Interviewer: The target is subunit IIA of a PTS lactose/cellobiose transporter from Erysipelotrichia, possibly just one domain of it.

Its sequence is: MHGLELISFKIINHVGAARDKFIEAIAAAKKNDFPLAEKLLKEGEAQFIIGHRAHTELIQQDVRSESVVMSLLLTHAQDQLMSAEAFKIIASELIDVYKRINNV

The starting binder is a nanobody: QVQLVESGGGLVQVGGSLRLSCVVSGSDFSFSFVGWYRQAPGKRREMVADIFSDNFIIYAGSVKGRFTISRDNAKKTSYLQMNNVKPEDTGVYYCRLLTDDEYWGQGTQVTVSS

The two are predicted to dock like this:
Amino acid sequence: MHGLELISFKIINHVGAARDKFIEAIAAAKKNDFPLAEKLLKEGEAQFIIGHRAHTELIQQDVRSESVVMSLLLTHAQDQLMSAEAFKIIASELIDVYKRINNV
Amino acid sequence: QVQLVESGGGLVQVGGSLRLSCVVSGSDFSFSFVGWYRQAPGKRREMVADIFSDNFIIYAGSVKGRFTISRDNAKKTSYLQMNNVKPEDTGVYYCRLLTDDEYWGQGTQVTVSS
Repeated sequence: MHGLELISFKIINHVGAARDKFIEAIAAAKKNDFPLAEKLLKEGEAQFIIGHRAHTELIQQDVRSESVVMSLLLTHAQDQLMSAEAFKIIASELIDVYKRINNV
Repeated sequence: QVQLVESGGGLVQVGGSLRLSCVVSGSDFSFSFVGWYRQAPGKRREMVADIFSDNFIIYAGSVKGRFTISRDNAKKTSYLQMNNVKPEDTGVYYCRLLTDDEYWGQGTQVTVSS
């Protein structure tokens, strides 16, 4: 049980940290601080890679016999990964938009 | 060194309420799972409630609707509000912290009397 819970912990925490960095990157770009925005985006991507690797480990597990509680935890980890991936793309695109607005 | 200190246990009448606290030191509490587990004499320790680093919550079916778990990251504290307690809620309540490692408190006794 600890193995799947630990994998889920790694996913949730690392992709959550990534998403927070992506949101901060957007805020920095909004204020025309593009060096900070790029730094935050890069930090978020580093965190996302860690969470994605943990998710790859999860895919290789046999979860067919897991409890309802464990199934909820695994589902939550997956939805947080998807959320963070969306914010990665959105942050990158919005930084580009703000650069264009400011002729950068 | 990570330390977990539970408090708030004691004697409570059936149908009453009790609030447990778990203060955590020596870790990055914000990036942790915090849970409450309980153990009655002669029984296995069982999950009561878990609150995740992103505030997602899971309850055991036997306490859902009666107990509420919360966390205050600034105070590095988790709370378990126990309402409408039943005799079956009697046991030692343990705080659990999951990071890259698993940590347990010493436990606090809850006794539900008629």

Where is the site?

Designer: On a helical surface that includes the target's Glu5, Phe9, Ile12, Asn13, Val69, Leu72, Leu73 and His76. Numbering is sequential along each chain, without an antibody scheme. No binder here has been made or tested; structures and binding effects are all predictions.

Interviewer: Each variant builds on the running best, initially the starting nanobody. Does D50E weaken binding?

Designer: Yes, the predicted loss is large. Asp50, in CDR2, already sits near a like charge, the target's Glu5. The longer glutamate may worsen that repulsion, though the variant has no reliable pose to confirm it.

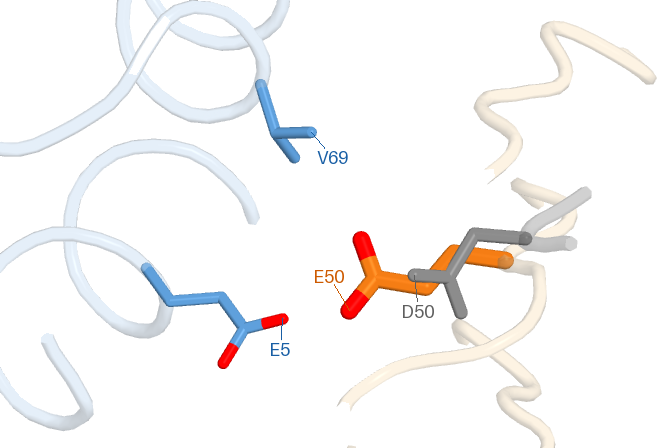
D50E near the target's Glu5 and Val69, with the old side chain gray, the new one orange and target residues blue. In every panel, a dashed line is a polar contact in that particular model; a bond that most other predictions lack is treated as absent in the text.

Interviewer: If the running best acquires F56T, which way does binding move?

Designer: Sharply downward, the prediction says. Phe56 in CDR2 rests against the target's His76. Small, branched threonine probably cannot replace that broad ring, and no convincing complex emerges.

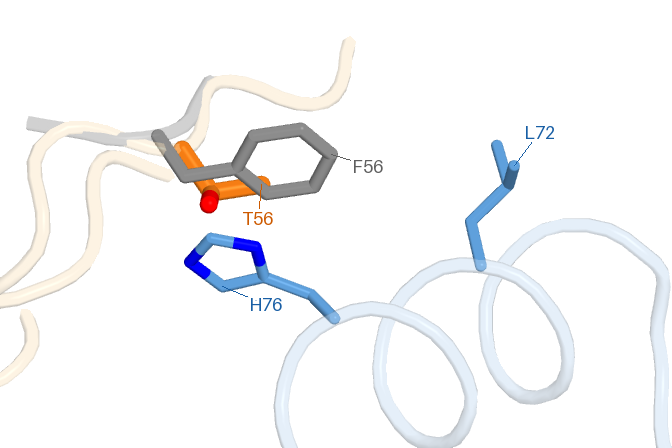
F56T overlaid on the earlier pose, beside the target's Leu72 and His76.

Interviewer: Can I order F33Y with D54R without worrying about losing binding?

Designer: No, expect a steep drop. Phe33 in CDR1 lies against the target's Phe9 and Ile12, while Asp54 in CDR2 hydrogen-bonds to the target's His76. Either the added hydroxyl or the reversed charge could explain why the placement becomes uncertain.

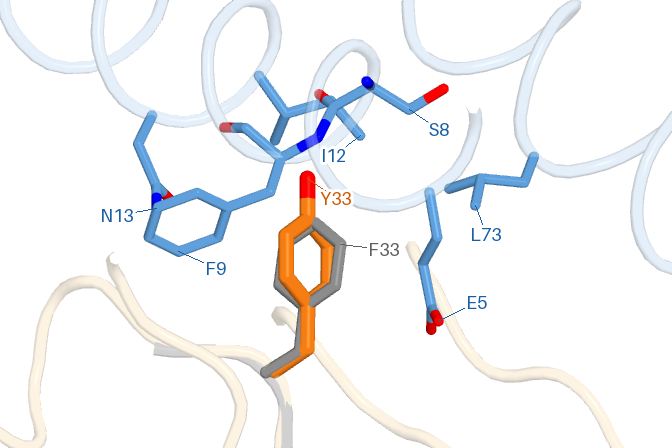
F33Y overlaid on the earlier pose, near the target's Phe9 and Ile12.

Interviewer: Might the S53G variant bind more poorly?

Designer: Yes, much poorer binding is expected. Ser53 in CDR2 hydrogen-bonds to the target's Asn13. Glycine removes the hydroxyl and loosens the backbone, either of which may unsettle the loop.

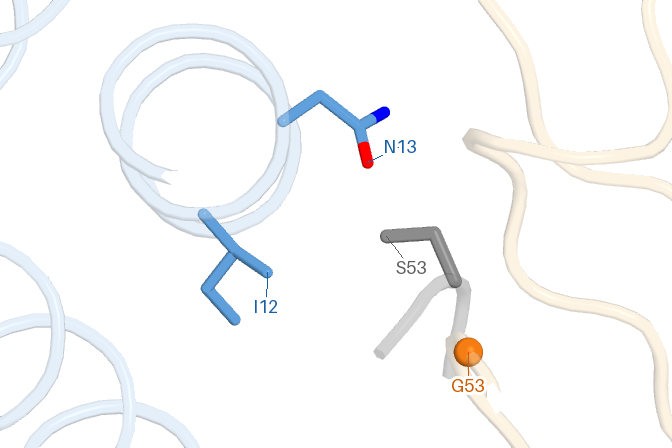
S53G overlaid on the earlier pose, beside the target's Ile12 and Asn13.

Interviewer: Does F33Y with E102T reduce affinity?

Designer: Yes, predicted affinity falls heavily. Glu102 in CDR3 has no lasting contact with the target, so suspicion falls on tyrosine's hydroxyl entering a nonpolar patch. The pairing leaves that unproven.

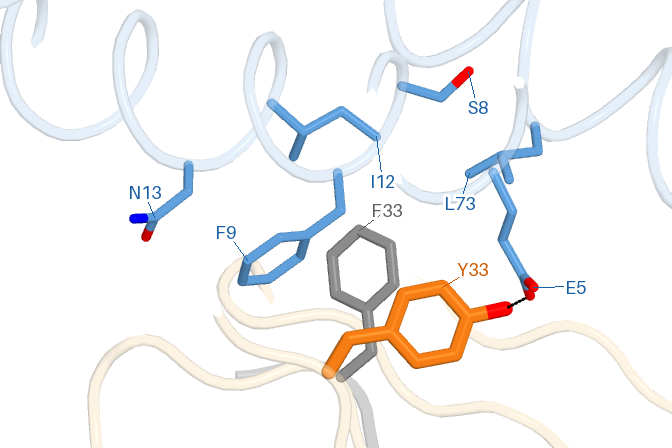
F33Y near the target's Phe9, Ile12 and Leu73.

Interviewer: Does F33E with D54W weaken binding?

Designer: Yes, severely in the model. Glutamate puts a charge where the binder's Phe33 meets hydrophobic side chains, and bulky tryptophan replaces the carboxylate partnering the target's His76. Either could suffice.

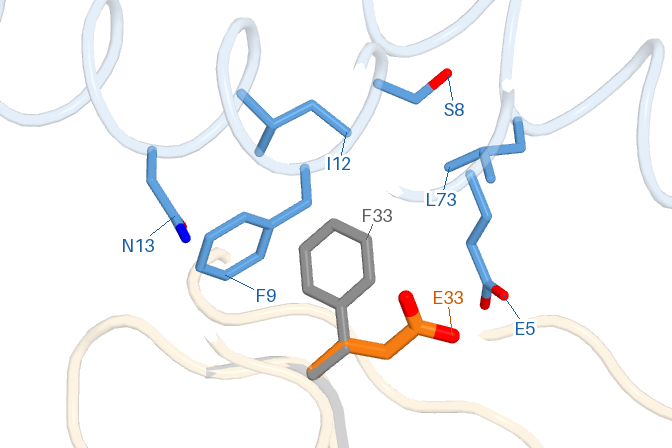
F33E overlaid on the earlier pose, near the target's Phe9 and Ile12.

Interviewer: Suppose the running best takes F33R alone. Where does binding go?

Designer: Far downward, by prediction, with no dependable pose. This isolates position 33, and suggests the target's Phe9 and Ile12 suit a nonpolar ring better than a flexible, charged chain.

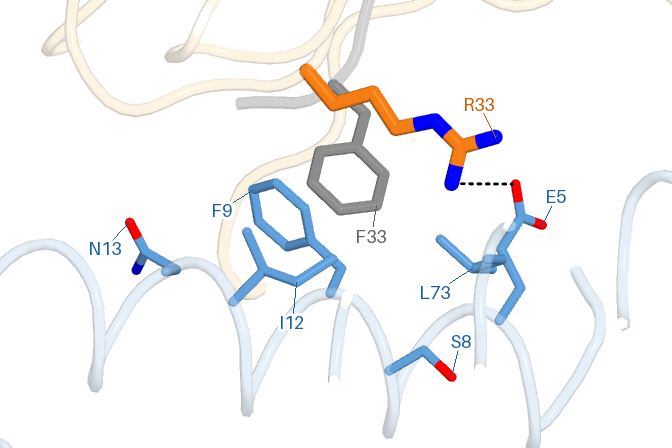
F33R near the target's Phe9 and Ile12.

Interviewer: Can I order F33Y with D100G and keep binding?

Designer: No, a major loss is predicted. Asp100 in CDR3 only grazes the target's Leu6 and Phe9, although glycine could alter the loop. Tyr33 is common to several poor variants, but never appears alone.

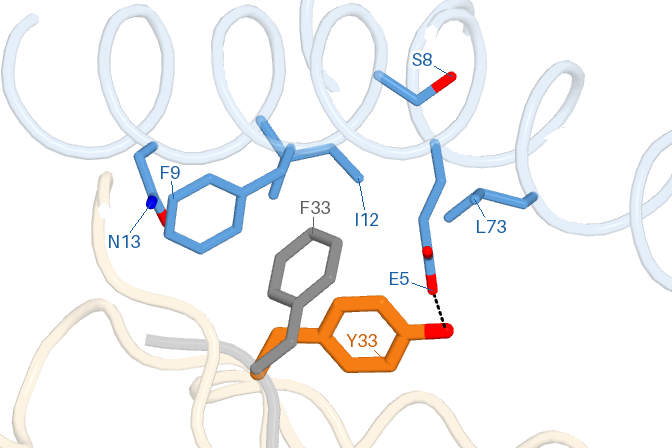
F33Y beside the target's Phe9, Ile12 and Asn13.

Interviewer: Would you expect D54A to bind more poorly?

Designer: Yes, far more poorly, going by the model. Alanine cannot reproduce Asp54's side-chain hydrogen bond to the target's His76 and offers less packing surface. With nothing else changed, aspartate itself appears important.

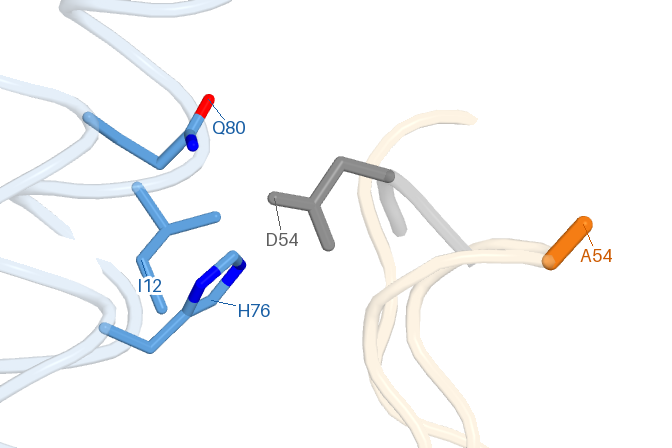
D54A overlaid on the earlier pose, near the target's Ile12, His76 and Gln80.

Interviewer: Does D54G with T99N reduce affinity?

Designer: Yes, computed affinity plunges. Thr99 in CDR3 merely brushes the target's Leu6 and Phe9. Losing the binder's Asp54 could account for the result, as with alanine, though asparagine may contribute.

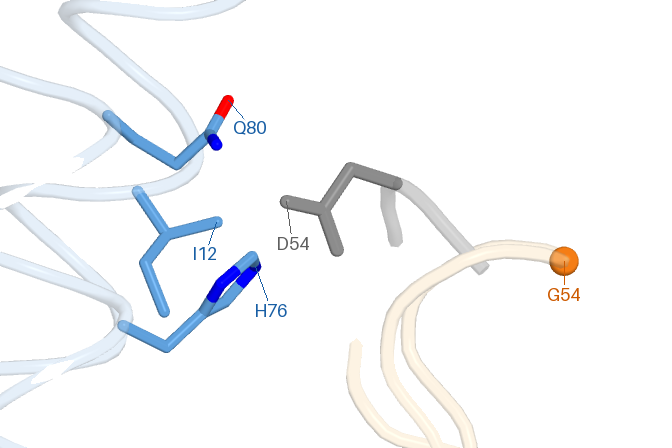
D54G overlaid on the earlier pose, near the target's His76 and Gln80.

Interviewer: Does F52V with T99R weaken binding?

Designer: Yes, greatly, as modelled. Phe52 in CDR2 leans on the target's Leu73 and His76. Valine may be too short to reach them, or arginine may disturb the interface's edge; no settled pose distinguishes these possibilities.

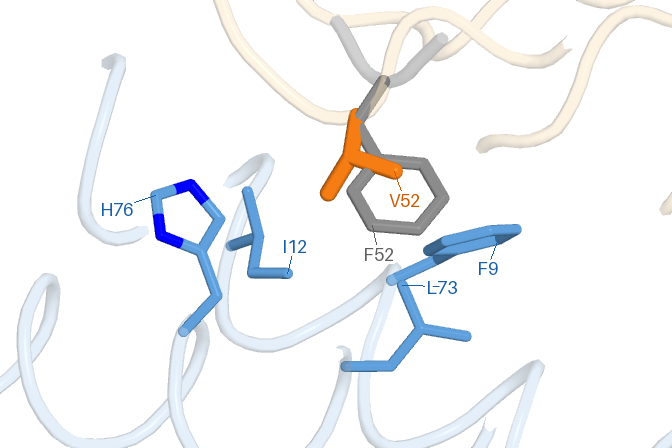
F52V near the target's Ile12, Leu73 and His76.

Interviewer: With F56S and R96W, which direction does binding take?

Designer: Steeply downward is the prediction. Serine gives up the ring against the target's His76, and tryptophan cannot make the salt bridge that Arg96, in CDR3, forms with the target's Glu5. Their effects cannot be separated.

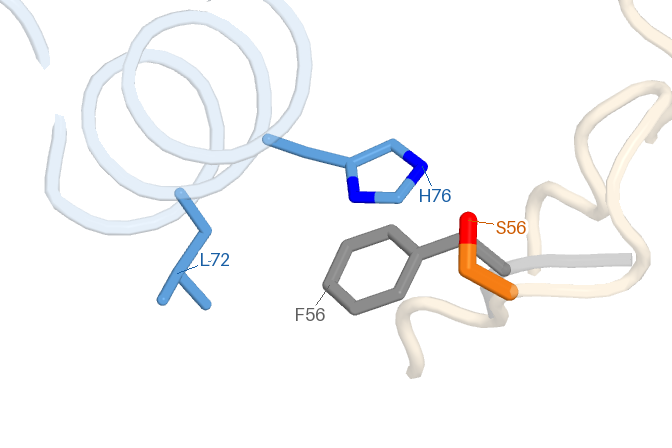
F56S overlaid on the earlier pose, beside the target's Leu72 and His76.

Interviewer: Is S53T with D100I safe to order?

Designer: No, predicted binding drops a long way. Threonine retains a hydroxyl, but its methyl might spoil the approach to the target's Asn13. Isoleucine also removes a charge from CDR3, so the cause stays open.

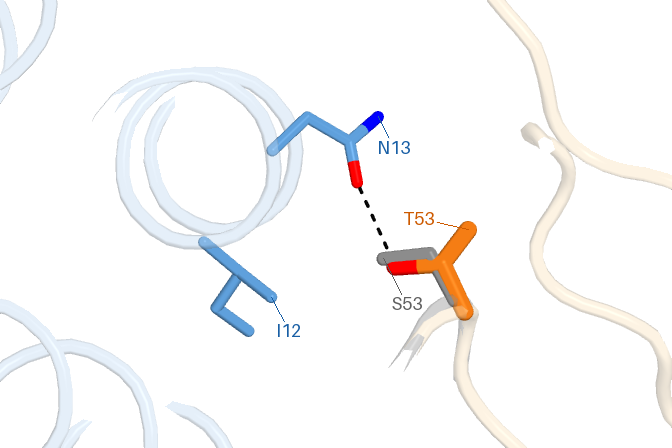
S53T beside the target's Ile12 and Asn13.

Interviewer: Might R96K with T99N bind more poorly?

Designer: Yes, a much weaker complex is expected. Lysine keeps the positive charge but lacks arginine's forked group for engaging the target's Glu5. Geometry may matter, although the binder's Asn99 clouds that inference.

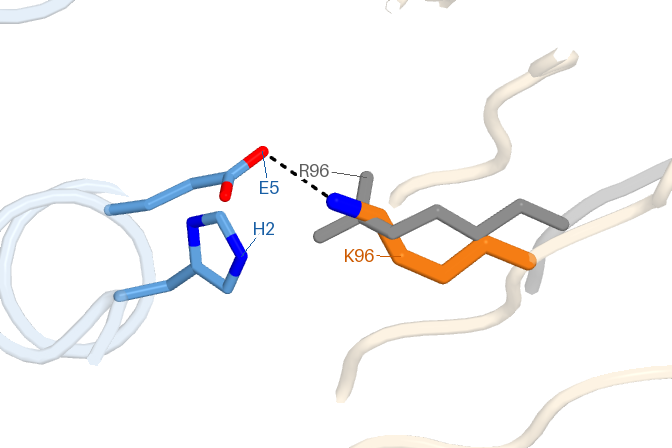
R96K near the target's His2 and Glu5.

Interviewer: Does F52L reduce affinity?

Designer: No, predicted affinity increases, making this the running best. Leucine keeps the contact with the target's Leu73 and gives up His76. Meanwhile, the binder's Phe31 backbone gains a hydrogen bond to the target's Asn13, and Asp54 now touches the target's Ile12. A smaller hydrophobic side chain may let the loops settle closer.

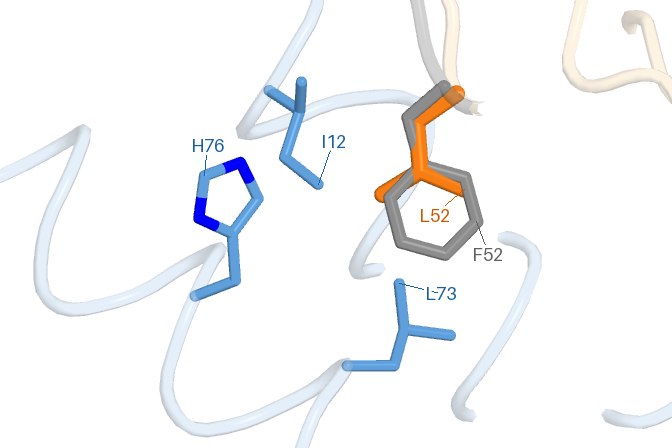
F52L among the target's Ile12, Leu73 and His76.

Interviewer: Does I58L with T99Y weaken binding?

Designer: No, the model has it strengthening, and both changes carry forward. In the F52L design, Ile58 in CDR2 contacts the target's Val69 and Leu73; leucine also reaches Leu72, perhaps because it branches farther out. The binder's Tyr99 only skims the target's Phe9. Neither change can claim the gain alone.

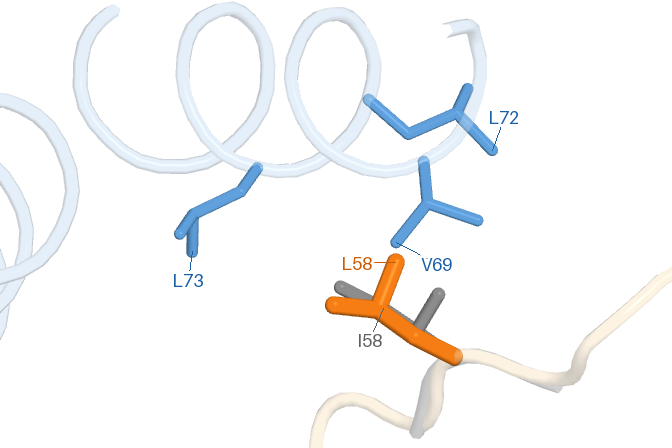
I58L against the target's Val69, Leu72 and Leu73.

Interviewer: If the running best acquires D54F and F56V, where does binding head?

Designer: Well downward in the prediction, without a trustworthy pose. Both original side chains contact the target's His76. Phenylalanine cannot replace aspartate's hydrogen bond and valine offers no ring, echoing earlier losses at each position.

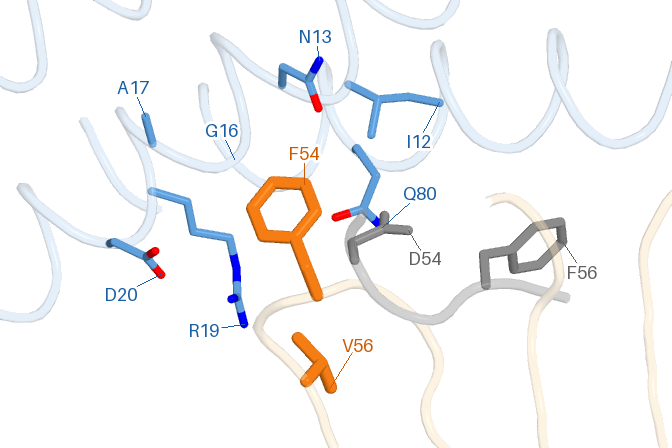
D54F and F56V, with target residues including Ile12, Arg19 and Gln80.

Interviewer: Can I order L52H with Y99I without losing binding?

Designer: No, expect a large drop. The binder shifts: His52 leaves the target's Leu73 for Ile12 and a hydrogen bond to Asn13, which the Ile99 backbone also bonds. The binder's Phe31 meets the target's Gly16, Ala17 and Asp20. However, Ser53 loses its bond to the target's Asn13, and Asp54 its packing against the target's His76. The new contacts apparently fail to compensate, whichever change drives the shift.

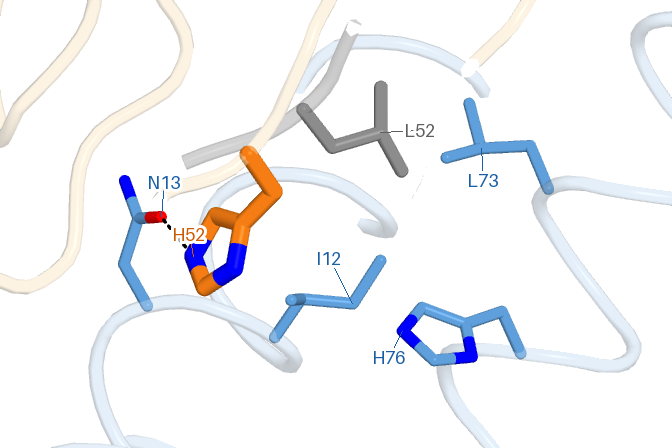
L52H with the target's Ile12, Asn13, Leu73 and His76.

Interviewer: Might F31L with I57R bind more poorly?

Designer: No, it is predicted to bind better and becomes the running best. Leu31 in CDR1 keeps the backbone hydrogen bond to the target's Asn13, and position 57 in CDR2 makes no persistent target contact before or after. The binder's Tyr99 now sits properly against the target's Phe9, but the changed residues' own contacts don't explain the gain.

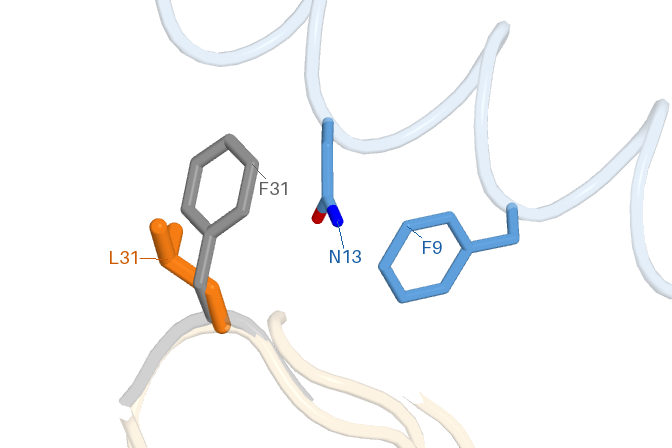
F31L near the target's Phe9 and Asn13.

Interviewer: Which design is best overall?

Designer: That one, carrying F31L, F52L, I57R, I58L and T99Y. Its predicted binding is far better than the start's, with moderate confidence in the interface.

Its sequence is: QVQLVESGGGLVQVGGSLRLSCVVSGSDFSLSFVGWYRQAPGKRREMVADILSDNFRLYAGSVKGRFTISRDNAKKTSYLQMNNVKPEDTGVYYCRLLYDDEYWGQGTQVTVSS

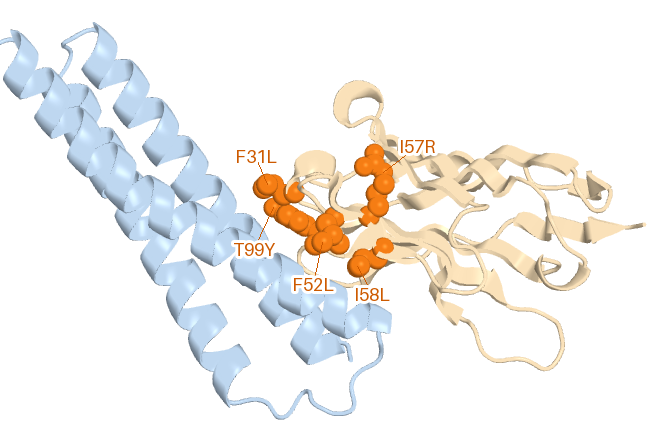
The final complex, target pale blue and binder pale orange, with side chains that differ from the start as orange spheres.

Interviewer: What does this target want from a binder?

Designer: The predictions favor hydrophobic packing supported by specific polar contacts. The binder's Met47, in the framework, joins Leu52 and Leu58 against the target's Val69, Leu72 and Leu73 patch, while Phe33 and Tyr99 cover the target's Phe9. The target's His76 seems to want the binder's Asp54 and the ring of Phe56. The target's Asn13 takes hydrogen bonds from Ser53 and the backbone at 31, and its Glu5 pairs with the binder's Arg96, with Leu98 alongside.

The predictions argue against lengthening the binder's acid at 50, putting charge at 33, or trimming 53, 54 or 56. Tyrosine at 33, valine or histidine at 52, and replacements for Arg96 also look unfavorable, though that evidence comes only from paired changes.